# Editing a minibinder against a bacterial SMI1/KNR4 family protein

Target, a bacterial SMI1/KNR4 family protein: MAPNDIATIESALGFFLPKSYVDVVTNYPAELANTEAPDFGLFDDPTLIIDANRTVRTDGYCGEPWPDQYVIIGENGCGDYYVVTKNATQFSVGFADHEAMECNPFASNLDEFVAKLIVEQNGG

Starting binder: MSEEIKKFLKLLVRYVFVLQIIKNRRYRREVVDRLFEEVENFEFEEEDEEIAEEIEEILEEVEEIAKIKDLKEKQMKMKEVHEKLQKIYNN

This is the structural model for those sequences.
């Protein structure tokens, strides 16, 4: 993803993206680029990022208000989202589960998140 | 509106919202089937007849939207259904 795309996303959403997240997507992992991960894992398309974040912030998530602190960075295509926290000093990745209605820890940092997605794309 | 119907409407709002955002075709069909089963199994009281009719209209719309092939059009139509159901819930 190009640096200019970051400015487009931030303008559309009305907040700054976490720097660690920006660093990852502007140097999108080569191991994920030719997999399904840009669509079902870690978004690499500004439109997908803007649309997902706007939807939950405008319409709520599964009948509940979306917590302002969570930024959607990816999805599994089954109604669940991967999230990071705005302005956090730690950059853990959470999993917003539409069935449990909970945001559970998924990865302790973005490097671990990417590693988990690479494992998933290679079938384990 | 009774607490039972209010909880049920909230459950339906969750189903319809999820149907708006699901991209996996097989899972979306599963969720549609669950939605229909939930409504079929819910026992409406006589005083809830108007709400029951509105819910049946929602299900008819969901069924028609399920036939749409274009994912983007399907999602946009489901968003409209979600908004309609939210109005019923917020009554």
């Amino acid at each position: 993803m190009a640096p200019n795309d970051i400015a487009t996303i931030e303008s559309a959403l009305g907040f700054f993206l976490p720097k660690s997240y920006v660093d990852v997507v502007t140097n999108y992992p080569a191991e994920l680029a030719n997999t399904e991960a840009p669509d079902f894992g870690l978004f690499d398309d500004p439109t997908l990022i803007i649309d997902a974040n706007r939807t939950v912030r405008t319409d709520g998530y599964c009948g509940e208000p979306w917590p302002d602190q969570y930024v959607i960075i990816g999805e599994n295509g089954c109604g669940d989202y991967y999230v990071v926290t705005k302005n956090a000093t730690q950059f853990s990745v959470g999993f917003a589960d539409h069935e449990a209605m909970e945001c559970n820890p998924f990865a302790s940092n973005l490097d671990e998140f990417v590693a988990k997605l690479i494992v998933e794309q290679n079938g384990g | 509106m009774s607490e039972e119907i209010k909880k049920f409407l909230k459950l339906l709002v969750r189903y319809v919202f999820v149907l708006q955002i699901i991209k996996n075709r097989r899972y979306r069909r599963e969720v549609v089937d669950r939605l229909f089963e939930e409504v079929e199994n819910f026992e409406f009281e006589e005083e809830d007849e108007e709400i029951a009719e509105e819910i049946e209209e929602i299900l008819e719309e969901v069924e028609e939207i399920a036939k749409i092939k274009d994912l983007k059009e399907k999602q946009m139509k489901m968003k409209e259904v979600h908004e309609k159901l939210q109005k019923i819930y917020n009554n």

All structures here are computed, and every outcome is a prediction from the modelled interface, not a measurement.

## F17→W

Q: Does F17→W impair predicted binding?

A: Yes, so the starting design remains the current lead. F17, in the binder's first helix, packs against target T55, G60, Y61 and C62. Tryptophan trades T55 for V56 and hydrogen-bonds to the G60 backbone, but its larger ring apparently fits less well.

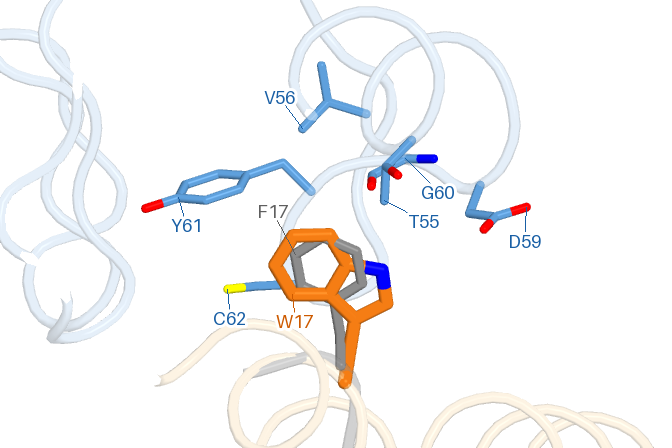
F17→W near target T55, V56 and G60–C62, with the old side chain gray, the new one orange and target residues blue. Each close-up shows one of several predicted models, with close polar atoms joined by dashes; the description keeps to bonds found in a majority of the models.

## K23→D

Q: True or false: K23→D changes predicted binding very little.

A: False; it deteriorates sharply, with no reliable pose. Binder loop residue K23 lies against target F40, forms a salt bridge with E75 and makes a backbone hydrogen bond to G77. Aspartate would shorten the side chain and set a negative charge against E75.

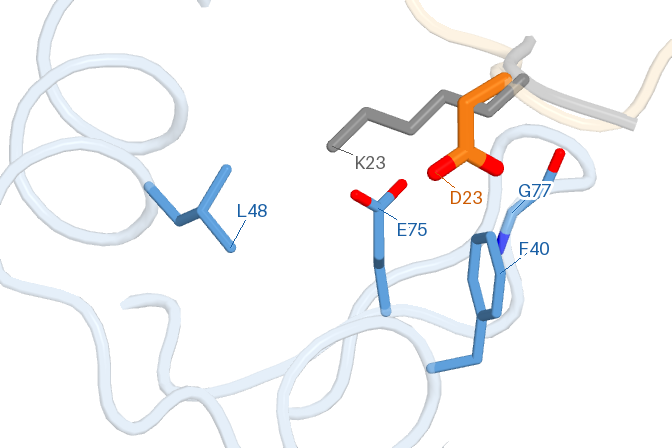
K23→D, laid onto the earlier pose, near target F40, E75 and G77.

## I22→R

Q: Where does I22→R land relative to the current lead?

A: Far below it, and the complex cannot be modelled confidently. I22, in the same binder loop, rests on target C78. A long, charged arginine probably suits this nonpolar contact poorly.

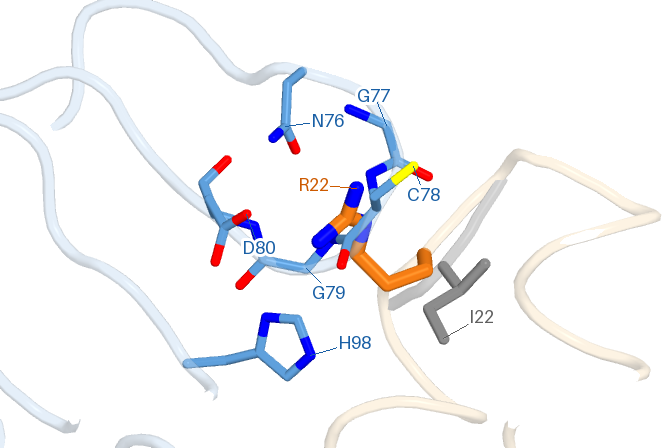
I22→R, laid onto the earlier pose, near target G77, C78 and G79.

## F17→V + N24→E

Q: Is F17→V + N24→E predicted to impair binding?

A: Yes, severely; no dependable pose emerges. Valine removes the ring that covers target G60–C62. Glutamate adds charge to the binder loop, where N24 touches target C78 and bonds backbone to backbone with G77. Either edit could be responsible.

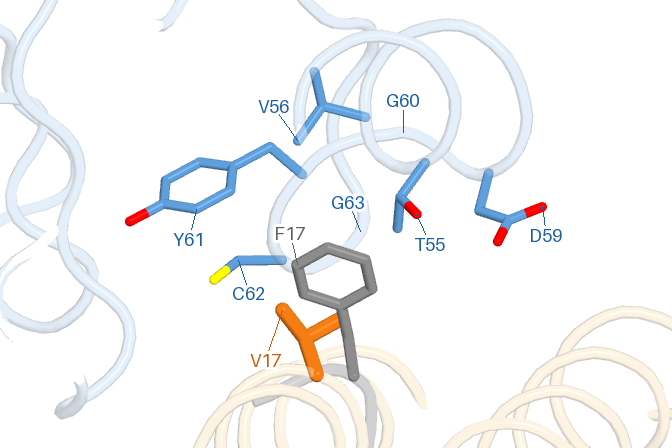
F17→V, laid onto the earlier pose, near target T55 and G60–C62.

## F17→L

Q: True or false: F17→L makes little difference to predicted binding.

A: False; it falls steeply. Of phenylalanine's target partners, leucine keeps only C62. Binder K10 also loses its salt bridge to target E64, R14 loses target C62, and I21 loses target Y81. The flat ring seems to seat the whole helix.

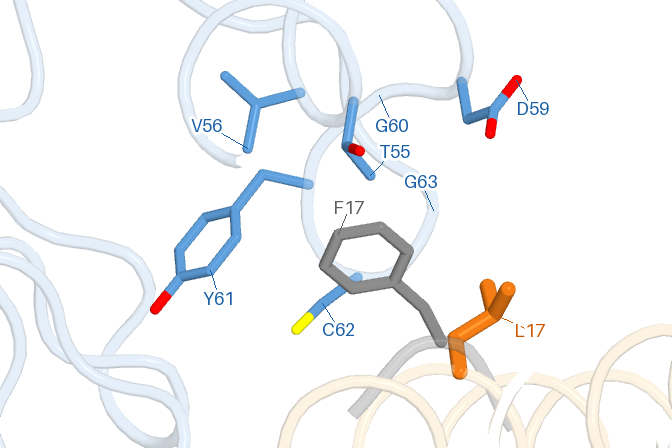
F17→L near target T55 and G60–C62.

## Y27→M

Q: How does the Y27→M mutant compare with the current lead?

A: It ranks far lower, with its placement uncertain. Y27, in the binder's second helix, packs on target C78 and H98 and hydrogen-bonds to H98 and E99. Methionine offers neither the ring nor the hydroxyl.

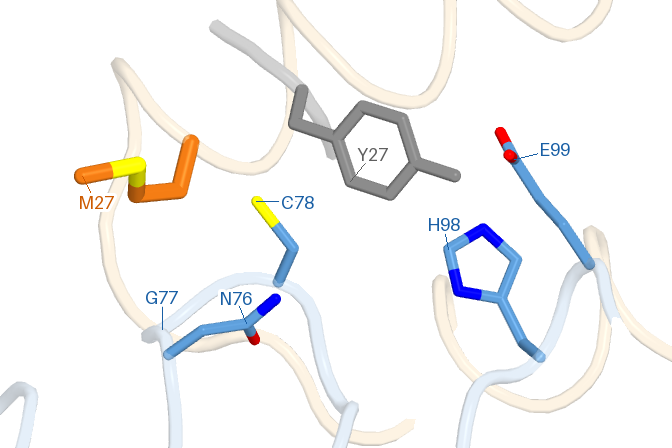
Y27→M near target C78, H98 and E99.

## F17→Y + I21→V

Q: Does F17→Y + I21→V weaken predicted binding?

A: Yes, greatly, leaving no trustworthy pose. Tyrosine adds a hydroxyl to the ring facing target G60–C62, while valine shortens the first-helix residue that packs on target G79 and Y81. This mutant alone cannot separate their effects.

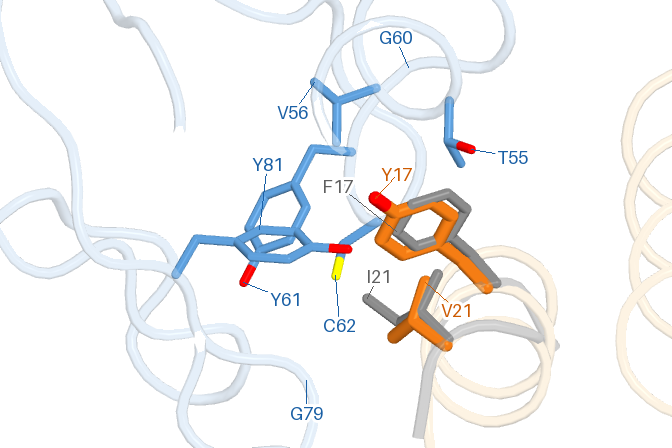
F17→Y + I21→V, laid onto the earlier pose, near target G60–C62, G79 and Y81.

## Q20→R

Q: True or false: Q20→R leaves predicted binding almost unchanged.

A: False; it improves, and this mutant becomes the current lead. Q20, in the binder's first helix, only brushes target T55 and D59. Arginine forms a salt bridge with D59, while binder K79 gives up its own. The acid appears better served from position 20.

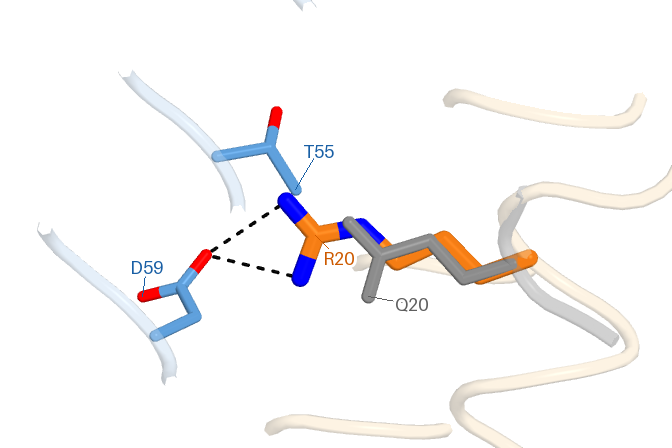
Q20→R near target T55 and D59.

## F17→Y

Q: Where does F17→Y land relative to the current lead?

A: Far below it in the predictions. Tyrosine still packs on target G60–C62 and hydrogen-bonds to the G60 backbone, but loses T55. As with tryptophan, the new bond brings no net gain, suggesting a site matched to phenylalanine's size and nonpolar ring.

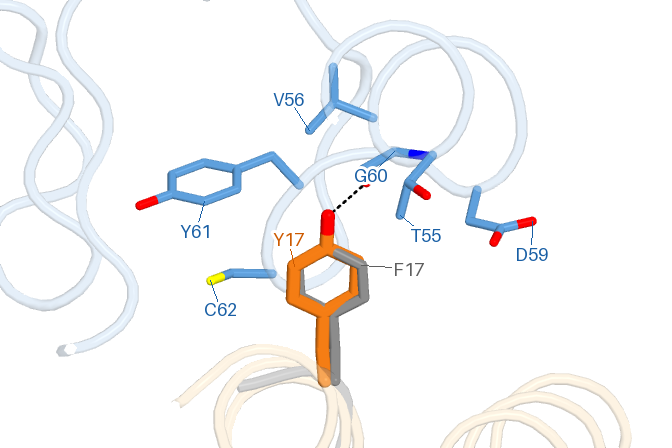
F17→Y near target T55 and G60–C62.

## Y27→F

Q: Does Y27→F impair modelled binding?

A: Yes, heavily. The ring still packs on target C78 and H98, but the hydrogen bonds to H98 and E99 vanish. A new contact between binder R14 and target E99 does not compensate. Since methionine also fares badly, the hydroxyl looks essential.

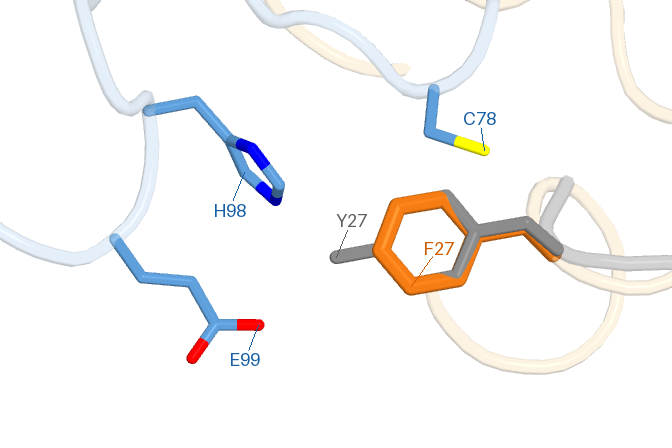
Y27→F near target C78, H98 and E99.

## N24→L

Q: True or false: N24→L has little effect on predicted binding.

A: False; it drops sharply. Leucine keeps the backbone bond to target G77 but packs on F40 and G77 in place of C78. Binder Y27 loses its contact with target H98 and its hydrogen bonds to H98 and E99, so asparagine may help position that tyrosine.

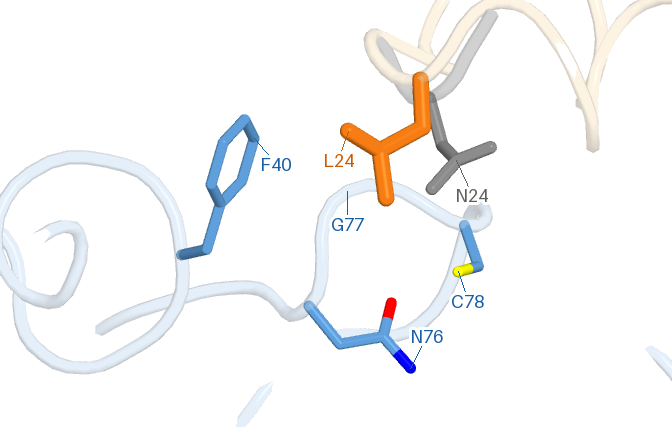
N24→L near target F40, G77 and C78.

## H82→K

Q: Where does H82→K rank against the current lead?

A: Far below it, without a convincing pose. H82, in the binder's fourth helix, only grazes target D59. Lysine might seem a natural partner for that acid, and the contacts do not explain the loss.

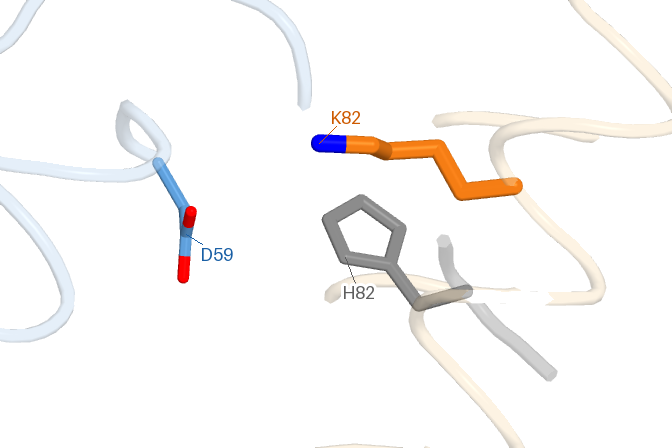
H82→K near target D59.

## I21→E

Q: Is I21→E expected to impair binding?

A: Yes, drastically; the binder finds no reliable placement. Isoleucine packs on target G79 and Y81. Glutamate would probably bury a charge against this uncharged patch.

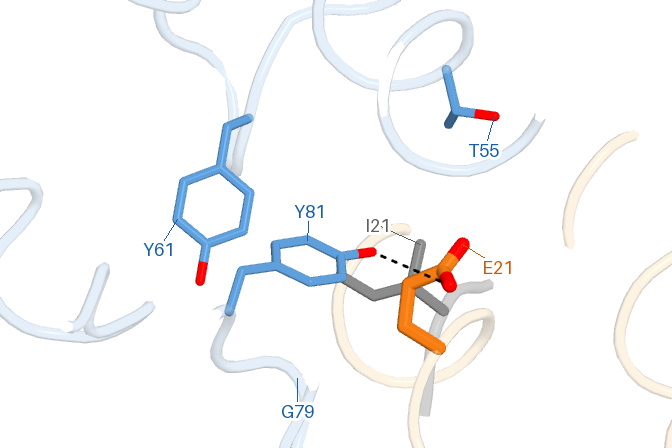
I21→E near target G79 and Y81.

## V18→L

Q: True or false: V18→L barely alters predicted binding.

A: False; it improves, and the edit joins Q20→R in the current lead. V18, in the binder's first helix, packs on target H98. Leucine keeps that contact and also reaches C62, plausibly filling spare room between them.

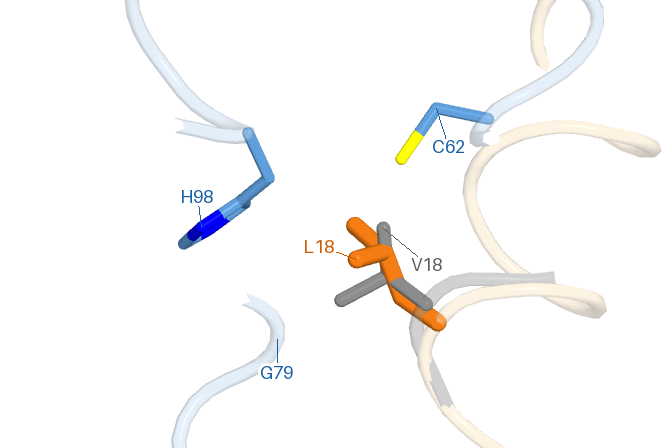
V18→L near target C62 and H98.

## I21→V + Q86→M

Q: Where does I21→V + Q86→M land relative to the current lead?

A: Above it in the predictions, so both edits are kept. Valine loosens the packing on target G79 and Y81, touching them, T55 and E75 only lightly. In the fourth helix, M86 skims target D59 just as glutamine does. Binder F17 shifts from target T55 and G60 to V56, and R20 now packs on T55. This rearrangement may help, but neither edit can be credited alone.

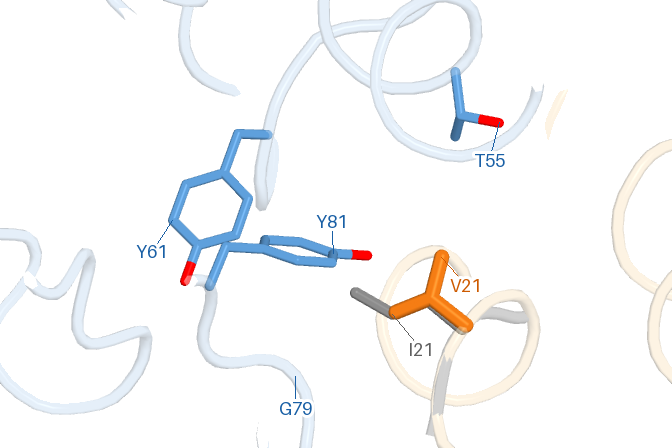
I21→V near target T55, Y61, G79 and Y81.

## R14→I + K23→L

Q: Does R14→I + K23→L impair predicted binding?

A: Yes, severely, and no confident pose remains. R14, in the binder's first helix, packs on target C62 and hydrogen-bonds to the H98 backbone, while K23 pairs with target E75. Nonpolar side chains can supply neither polar link, though the share of each edit is unknown.

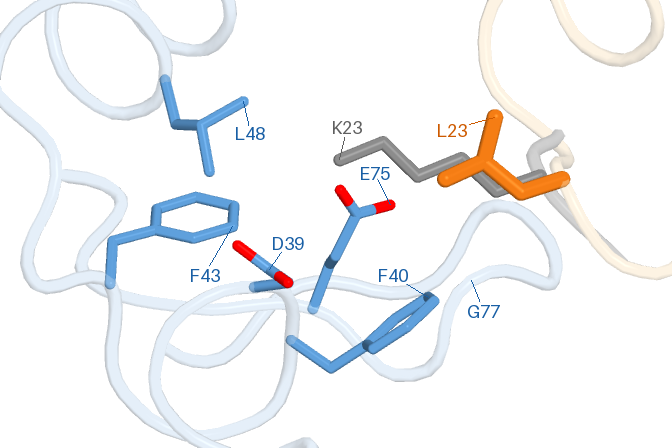
K23→L, laid onto the earlier pose, near target F40, E75 and G77.

## E50→K

Q: True or false: E50→K changes predicted binding very little.

A: True, and the current lead stays. Position 50, in the binder's third helix, makes no lasting target contact with either charge, which probably explains the tie.

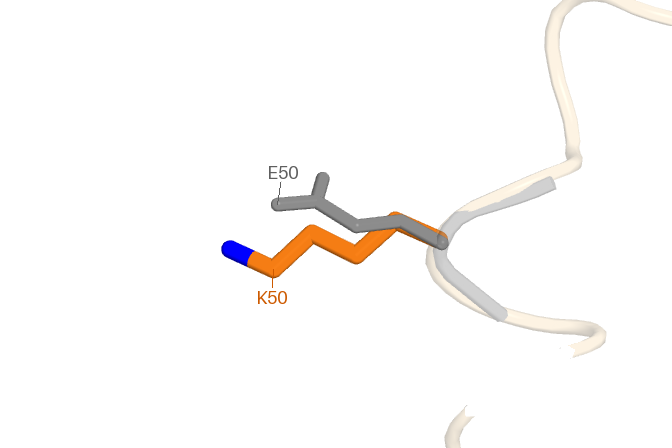
E50→K, with no target residue close enough to draw.

## F42→Y

Q: Where does F42→Y stand relative to the current lead?

A: On par in the predictions, so it is not adopted. Neither ring at this binder loop position touches the target consistently, leaving the added hydroxyl no evident partner there.

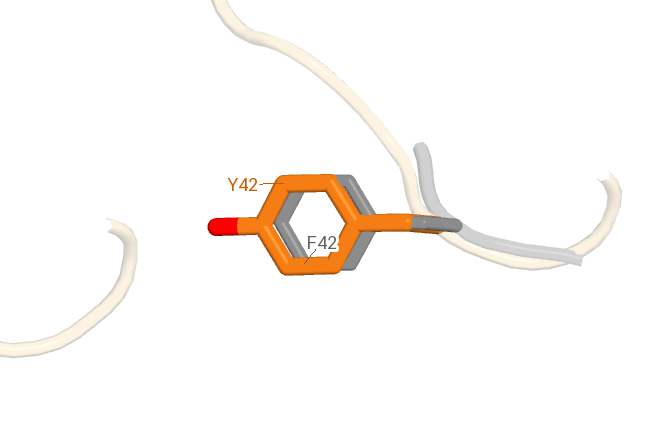
F42→Y, with no target residue close enough to draw.

## What this target wants

The best design carries V18→L + Q20→R + I21→V + Q86→M. Its interface is modelled with confidence, and its predicted binding is far better than that of the start.

Final binder: MSEEIKKFLKLLVRYVFLLRVIKNRRYRREVVDRLFEEVENFEFEEEDEEIAEEIEEILEEVEEIAKIKDLKEKQMKMKEVHEKLMKIYNN

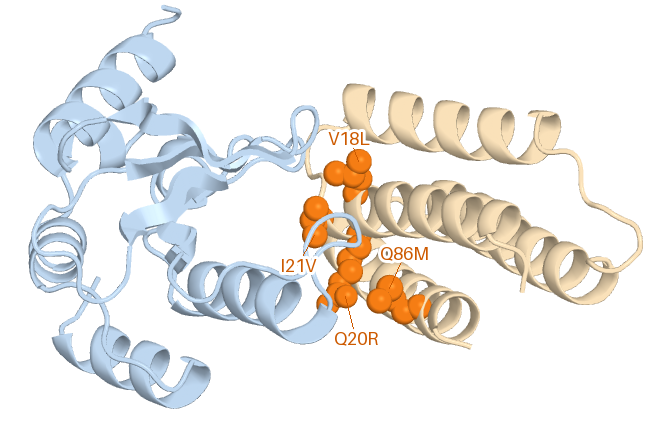
The final complex, with the target pale blue, the binder pale orange and the changed side chains as orange spheres.

In the binder's first helix, the predictions favor phenylalanine at 17 against target V56, Y61 and C62, leucine at 18 between target C62 and H98, and arginine at 20 beside target T55 and D59. Position 21 suits a nonpolar residue, with valine favored when paired with M86.

In the following loop, they favor isoleucine at 22 and asparagine at 24 against target C78, and lysine at 23 paired with target E75. The backbones of 23 and 24 bond to target G77. In the second helix, position 27 needs tyrosine, whose hydroxyl serves target H98 and E99.

Binder K10 and R34 form salt bridges with target E64 and E99, though neither is tested, and R14, which bonds to the target H98 backbone, is changed only alongside another edit.

The predictions argue against replacing F17 or Y27, even with another aromatic, and against acids at 21 or 23, arginine at 22, leucine at 24 and lysine at 82. The edits at 42 and 50, which lack steady target contacts, make little predicted difference.